Interviewer: The target is a CBS domain protein from Hahella, possibly just one domain of it, and the binder is a nanobody.

The target sequence is: MNADIKISDFMDTHPAFVAADASIIEAVDILLKKGISGAPVVNEHKHVIGFISEKDCIKKLLLSSYHCDAPATVGEVMHKATVTVDPEASIVDLANYMDDHRPKVYPVVDDGKLVGVISRTHVLMALKQKQLQCSQHS

The starting nanobody is: EVQLVESGGGLVQPGGSLTLSCAASGFSISGYYMAWYRQAPGKKRELVAGIDRGGSARYMDSVKGRFTISRDNAKNSVYLQMNSLRAEDTAVYYCAAALGPFAAPTYWGQGTLVTVSS

Predicted structure:
Amino acid sequence: MNADIKISDFMDTHPAFVAADASIIEAVDILLKKGISGAPVVNEHKHVIGFISEKDCIKKLLLSSYHCDAPATVGEVMHKATVTVDPEASIVDLANYMDDHRPKVYPVVDDGKLVGVISRTHVLMALKQKQLQCSQHS
Amino acid sequence: EVQLVESGGGLVQPGGSLTLSCAASGFSISGYYMAWYRQAPGKKRELVAGIDRGGSARYMDSVKGRFTISRDNAKNSVYLQMNSLRAEDTAVYYCAAALGPFAAPTYWGQGTLVTVSS
């Protein structure tokens, strides 16, 4: 596979995102409306500070229903140690990193600021397109 | 305080050579993927070379065979040997530390200018 396929060539450049001070209800609304399983969490400068998933939201909402607690914020629920991706990096390197125990969606950042998201589906599309181009030129 | 400080930039003629150095302080490079990026005026910043924790190096296609990245964990430093320099290599060169070859850099240097001109 050609090592020059860049993340920025196939990433979603208009990603959904949430604020850390938003409630998990607001985060769930975004996830459901967009049909996505998770979103980057950003601060007021659009710097990525975490990632929140459907799984995280389910766990917290279920617990809250038993205790009738005030809704948690995204900041209380999110994964703070999220791996972010360089737009100039190779899609092949990200593909080699992905496995069953690692995230399927990654925030793409430039100097910490969210510029996109890249998913397993985007990586698959990139690899498929490159294979088809190779077949046409062989 | 965490810092990456580049040095070794300057003016060189086409076909010439330069060695860039990057000295790290405030953290150990031994745990990081180290990389060199460059940015020419009016152009997008691009990844030039990277070297993993075990010393395995990777290069962008246009510099393969001409540039060599190396690391010295004991001196907490990273180097870029640039040979057979061309005008298109003119850029500000930045040292960076990242958690992996796909990861966005955690730390950036301030940059050192390389000018390749007659």

Which site are we looking at?

Designer: A patch of helix, strand and loop that mixes hydrophobic and acidic side chains. It includes target Val83 through Asp86, Asp93, Leu94, Tyr97 and Val109 through Asp111. Numbering runs sequentially along each chain, without an antibody scheme. Every structure and outcome here is computed rather than measured.

Interviewer: The first design changes binder Phe102 to Met and Pro105 to Leu, both in CDR3. What happens?

Designer: The starting nanobody has no reliable placement on the target, so the old contacts are unknown. Predicted binding is reduced relative to this parent, meaning the best design so far. The variant cannot be placed either.

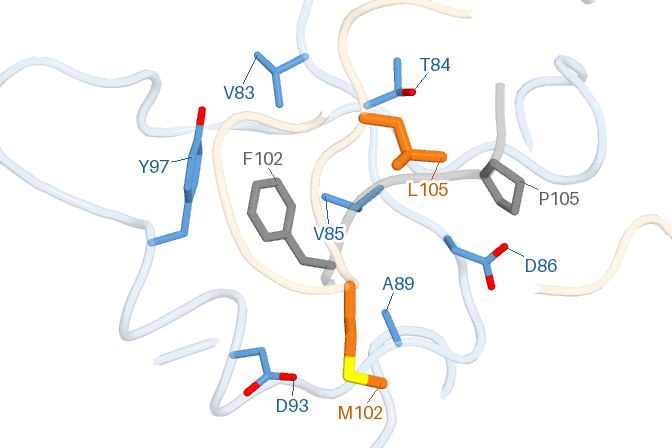
Phe102 to Met and Pro105 to Leu, with old side chains gray, new ones orange, and target residues including Val85, Asp93 and Tyr97 blue. Here and below, any dashes link polar atoms that lie close in one sampled model; the text follows the consensus of the predictions, so the two can differ.

Interviewer: What about Phe102 to Leu, Ala103 to Lys and Ala104 to Met in the same loop?

Designer: Again the old residues have no known partners. The calculation disfavors this design, and its pose is too uncertain to single out any mutation.

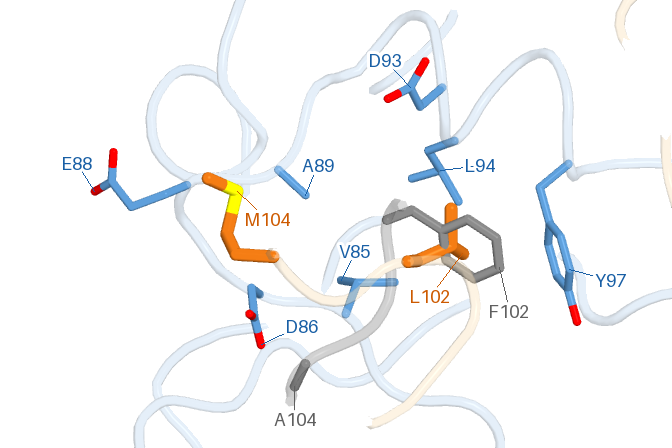
Phe102 to Leu and Ala104 to Met, with target Val85, Asp86, Asp93 and Tyr97.

Interviewer: And Arg58 to Thr, in the binder's CDR2?

Designer: What the arginine touches in the parent is unclear. The design is predicted to bind worse. It loses a positive charge, which might matter against an acidic patch, but no dependable contacts show that.

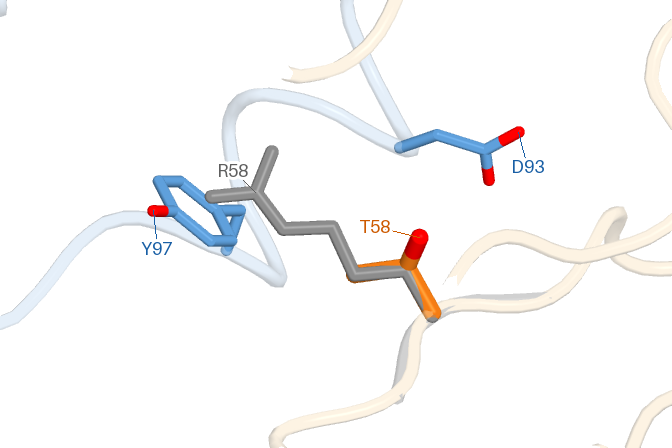
Arg58 to Thr, with the old binder laid onto the new pose and target Asp93 and Tyr97 drawn.

Interviewer: Back in CDR3, how do Pro101 to Asp and Ala103 to Val fare?

Designer: Neither original residue has contacts I can assign. Together the mutations are expected to hurt, and the unsettled binding mode offers no explanation.

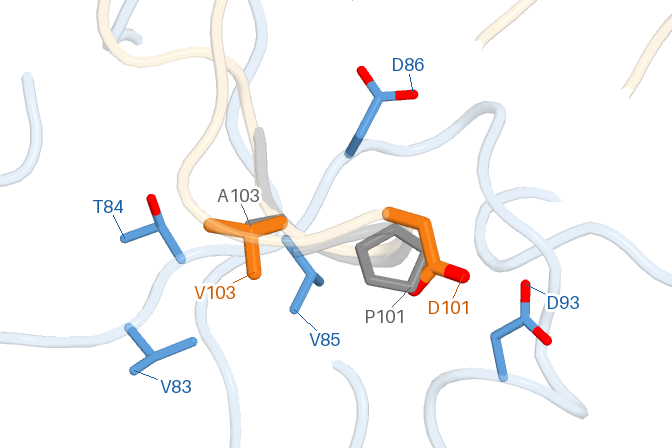
Pro101 to Asp and Ala103 to Val, with target Val83 through Asp86 and Asp93.

Interviewer: Suppose the binder takes Arg58 to Lys, Phe102 to Ser and Pro105 to Tyr.

Designer: The parent's contacts at these positions are unresolved. This is expected to be a weaker binder, with no trustworthy pose to say why.

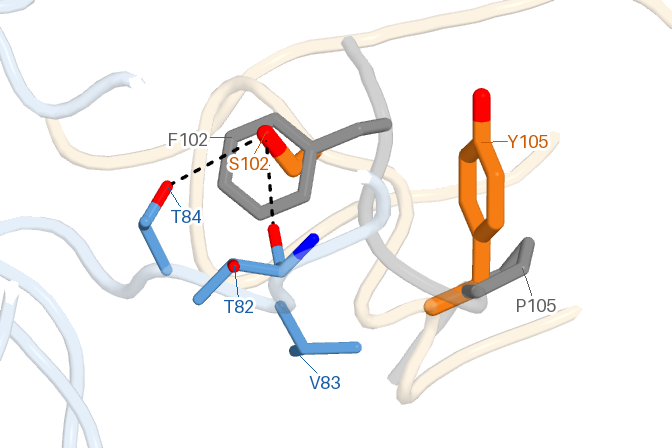
Phe102 to Ser and Pro105 to Tyr, with the old binder laid onto the new pose and target Thr82, Val83 and Thr84 drawn.

Interviewer: What of binder Arg58 to Gln, Phe102 to Trp and Ala103 to Val?

Designer: Those also start without defined partners. Predicted binding is reduced, and the placement stays doubtful, so the cause is open.

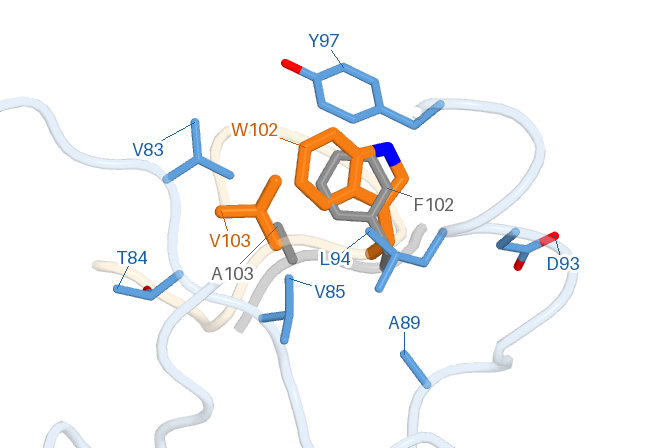
Phe102 to Trp and Ala103 to Val, with target Val85, Asp93, Leu94 and Tyr97.

Interviewer: And binder Ala103 to Val alone?

Designer: The alanine's target neighbors are uncertain. Valine is disfavored by the calculation. The extra bulk may be unwelcome, though the model is too unsure to show it.

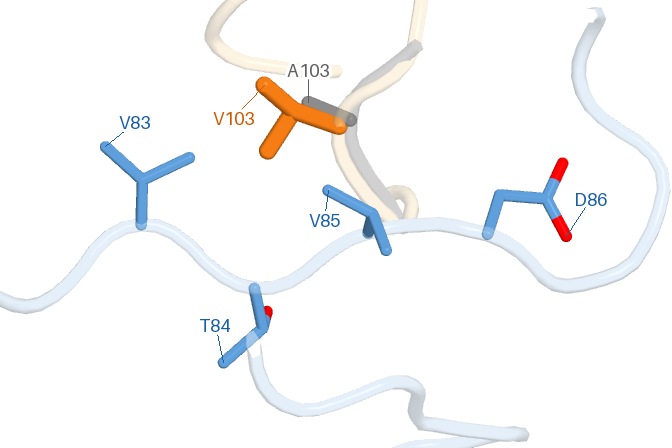
Ala103 to Val, with target Val83 through Asp86.

Interviewer: One position along CDR3, what does Ala104 to Thr do?

Designer: This alanine has no established contacts either. Predicted binding is improved, and the design becomes the parent. There is now a credible pose, in which binder Thr104 pairs backbone to backbone with target Thr84 and makes further hydrogen bonds to that residue. It also rests against target Thr84, Val85, Asp86 and Val109. A small side chain with a hydroxyl probably helps fasten the loop to this stretch, as a methyl group cannot.

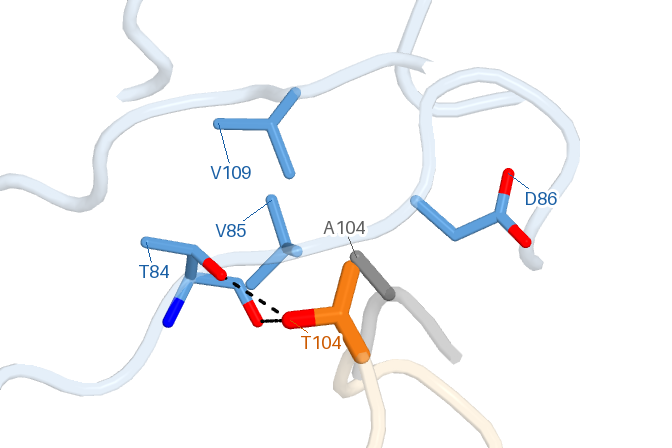
Ala104 to Thr, with target Thr84, Val85, Asp86 and Val109.

Interviewer: On that parent, how about binder Pro101 to Gly?

Designer: The proline lies against target Asp93. With glycine, the design is predicted to bind far worse, and the defined pose is lost. Glycine removes the side chain and frees the backbone, so the loop may become too floppy.

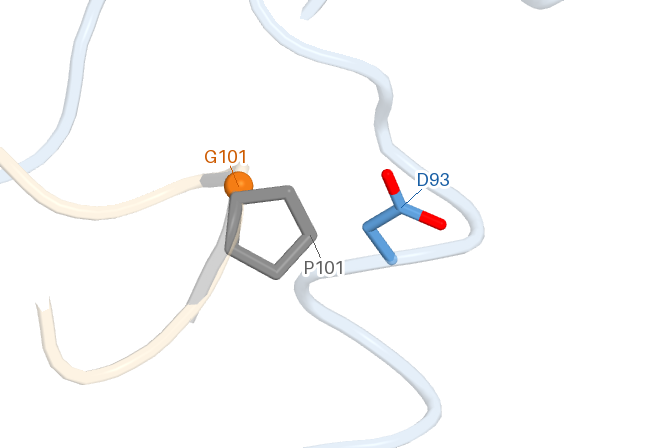
Pro101 to Gly, with target Asp93.

Interviewer: And its neighbor in the binder, Phe102 to Pro?

Designer: The phenylalanine contacts target Val85, Asp93, Leu94 and Tyr97, and its backbone hydrogen-bonds to that of Asp86. The calculation favors proline, which is carried forward. It keeps the backbone bond and the contacts with Asp93, Leu94 and Tyr97, giving up Val85. Its ring plausibly stiffens the loop while still offering a nonpolar surface.

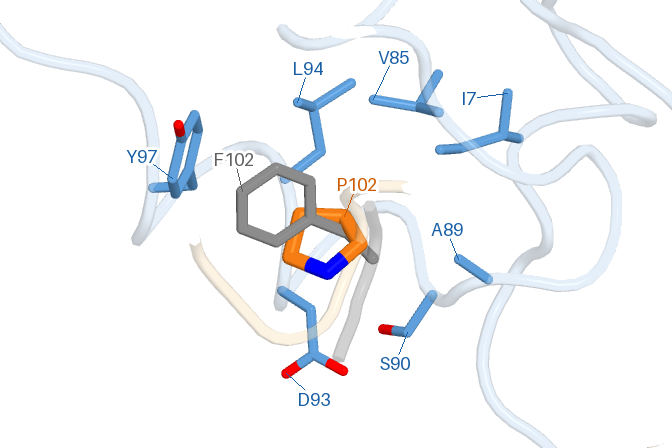
Phe102 to Pro, with target Val85, Asp93, Leu94 and Tyr97.

Interviewer: Another design combines Gly31 to Asp in CDR1 with Leu99 to Val and Pro101 to Trp in CDR3. How does it do?

Designer: Gly31 has no consistent target partner, Leu99 leans on target Tyr97, and Pro101 on target Asp93. The combination is expected to be a stronger binder and becomes the parent. Asp31 still makes no lasting contact, Val99 meets both target Val83 and Tyr97, and Trp101 lies against Asp93. Better packing may be the reason, but this design cannot divide the credit.

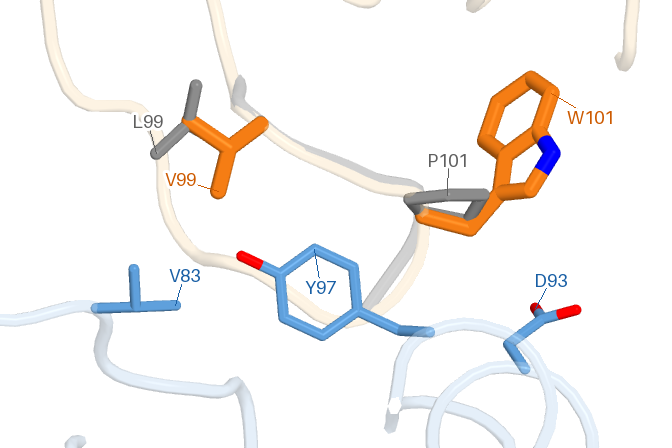
Leu99 to Val and Pro101 to Trp, with target Val83, Asp93 and Tyr97.

Interviewer: What if only one is reversed, binder Trp101 to Pro?

Designer: The tryptophan sits against target Asp93. Reverting it is expected to hurt, so it stays. Proline reaches the same residue, so the partner alone does not explain the difference. Tryptophan does contribute in this background, perhaps through its broader surface.

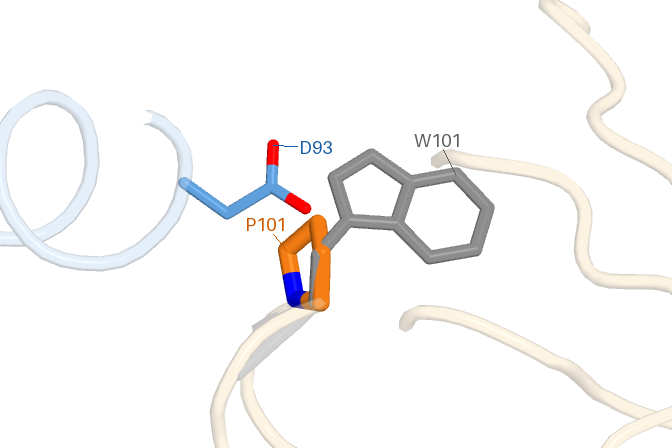
Trp101 to Pro, with target Asp93.

Interviewer: How about Gly100 to Glu in CDR3?

Designer: The glycine only grazes target Tyr97. Predicted binding is greatly reduced, and the nanobody no longer settles into a clear position. The loop may need glycine's backbone freedom, or a long acidic side chain may fit poorly near an already acidic site.

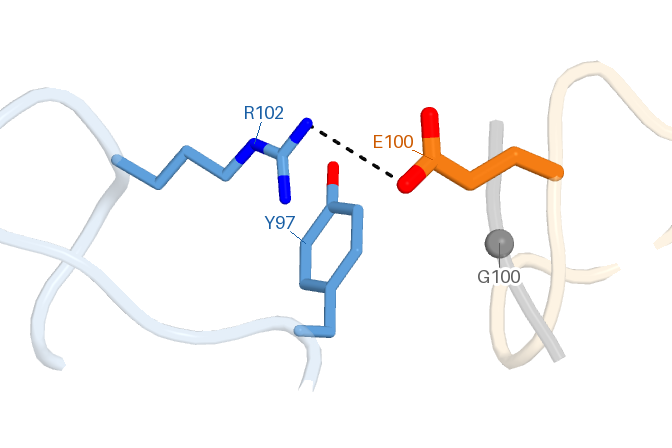
Gly100 to Glu, with target Tyr97 and Arg102.

Interviewer: And binder Ala103 to Ser with Thr104 to Leu?

Designer: Ala103 brushes target Val83, Thr84 and Val85, while Thr104 hydrogen-bonds to Thr84 and nestles along Thr84 through Asp86. The pair is strongly disfavored by the calculation, leaving no reliable pose. Leucine's side chain cannot form hydrogen bonds, which is a plausible cause, but the serine could share the blame.

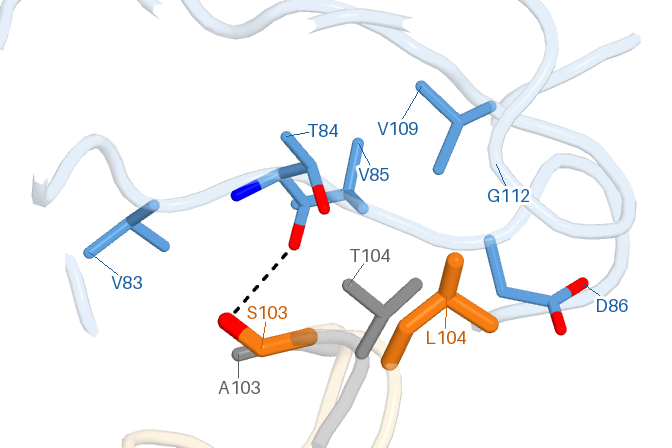
Ala103 to Ser and Thr104 to Leu, with target Val83 through Asp86 and Val109.

Interviewer: What does binder Val99 to Tyr do?

Designer: The valine touches target Val83 and Tyr97. The tyrosine design is predicted to bind worse, although it reaches the same residues. A compact nonpolar side chain may simply fit better there.

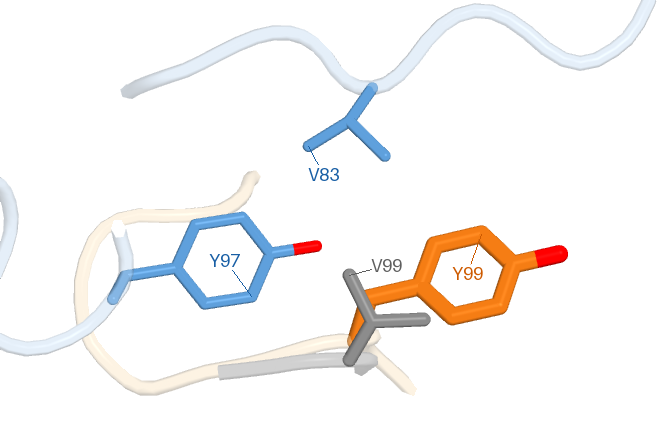
Val99 to Tyr, with target Val83 and Tyr97.

Interviewer: And binder Thr104 to Ala by itself?

Designer: The threonine hydrogen-bonds to target Thr84 and touches Val85 and Asp86. With alanine, the design is expected to be a much weaker binder, and its placement becomes uncertain. Alanine could still make a backbone bond, so the threonine side chain seems to secure the arrangement.

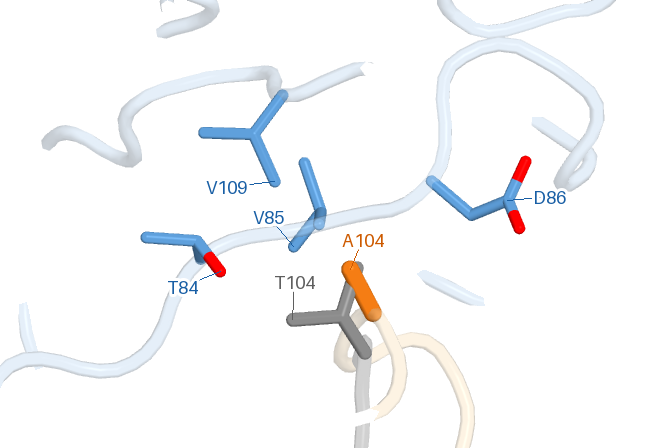
Thr104 to Ala, with target Thr84, Val85, Asp86 and Val109.

Interviewer: What about Ala98 to Leu with Thr104 to Asn, both in CDR3?

Designer: Ala98 has no regular target contact, and Thr104 is hydrogen-bonded to target Thr84. This design is predicted to bind better, and both mutations are kept. Leu98 gains no steady partner. Asn104 retains the backbone pairing, hydrogen bonding to Thr84 and contact along Thr84 through Asp86, and now bonds to the backbones of target Val85 and Val109. Its amide may reach farther than a hydroxyl, though neither mutation is isolated.

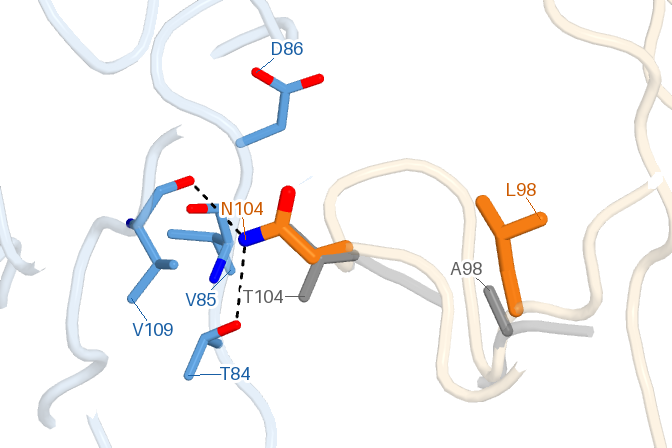
Ala98 to Leu and Thr104 to Asn, with target Thr84, Val85, Asp86 and Val109.

Interviewer: Which design is best overall?

Designer: That one, carrying Asp31, Leu98, Val99, Trp101, Pro102 and Asn104. It is predicted to bind far better than the start, with moderate confidence in the interface.

Its sequence is: EVQLVESGGGLVQPGGSLTLSCAASGFSISDYYMAWYRQAPGKKRELVAGIDRGGSARYMDSVKGRFTISRDNAKNSVYLQMNSLRAEDTAVYYCAALVGWPANPTYWGQGTLVTVSS

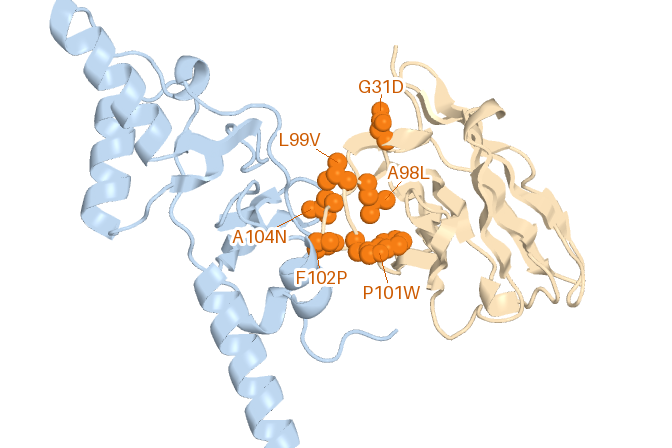
The final complex, with the target pale blue, the binder pale orange and side chains that differ from the start as orange spheres.

Interviewer: So what does this target want from a binder?

Designer: The predictions favor an interface carried by CDR3. Binder position 104 needs a small hydrogen-bonding side chain, threonine or asparagine, beside target Thr84. Proline suits 102, against target Asp93, Leu94 and Tyr97. Tryptophan suits 101, and compact valine suits 99. Outside that loop, binder Arg58 and framework Lys44 form modelled salt bridges with target Asp93 and Asp110, respectively, so those positive charges look worth keeping. In the binder, the predictions argue against alanine at 104, glycine at 101, glutamate at 100, tyrosine at 99 and added bulk at 103.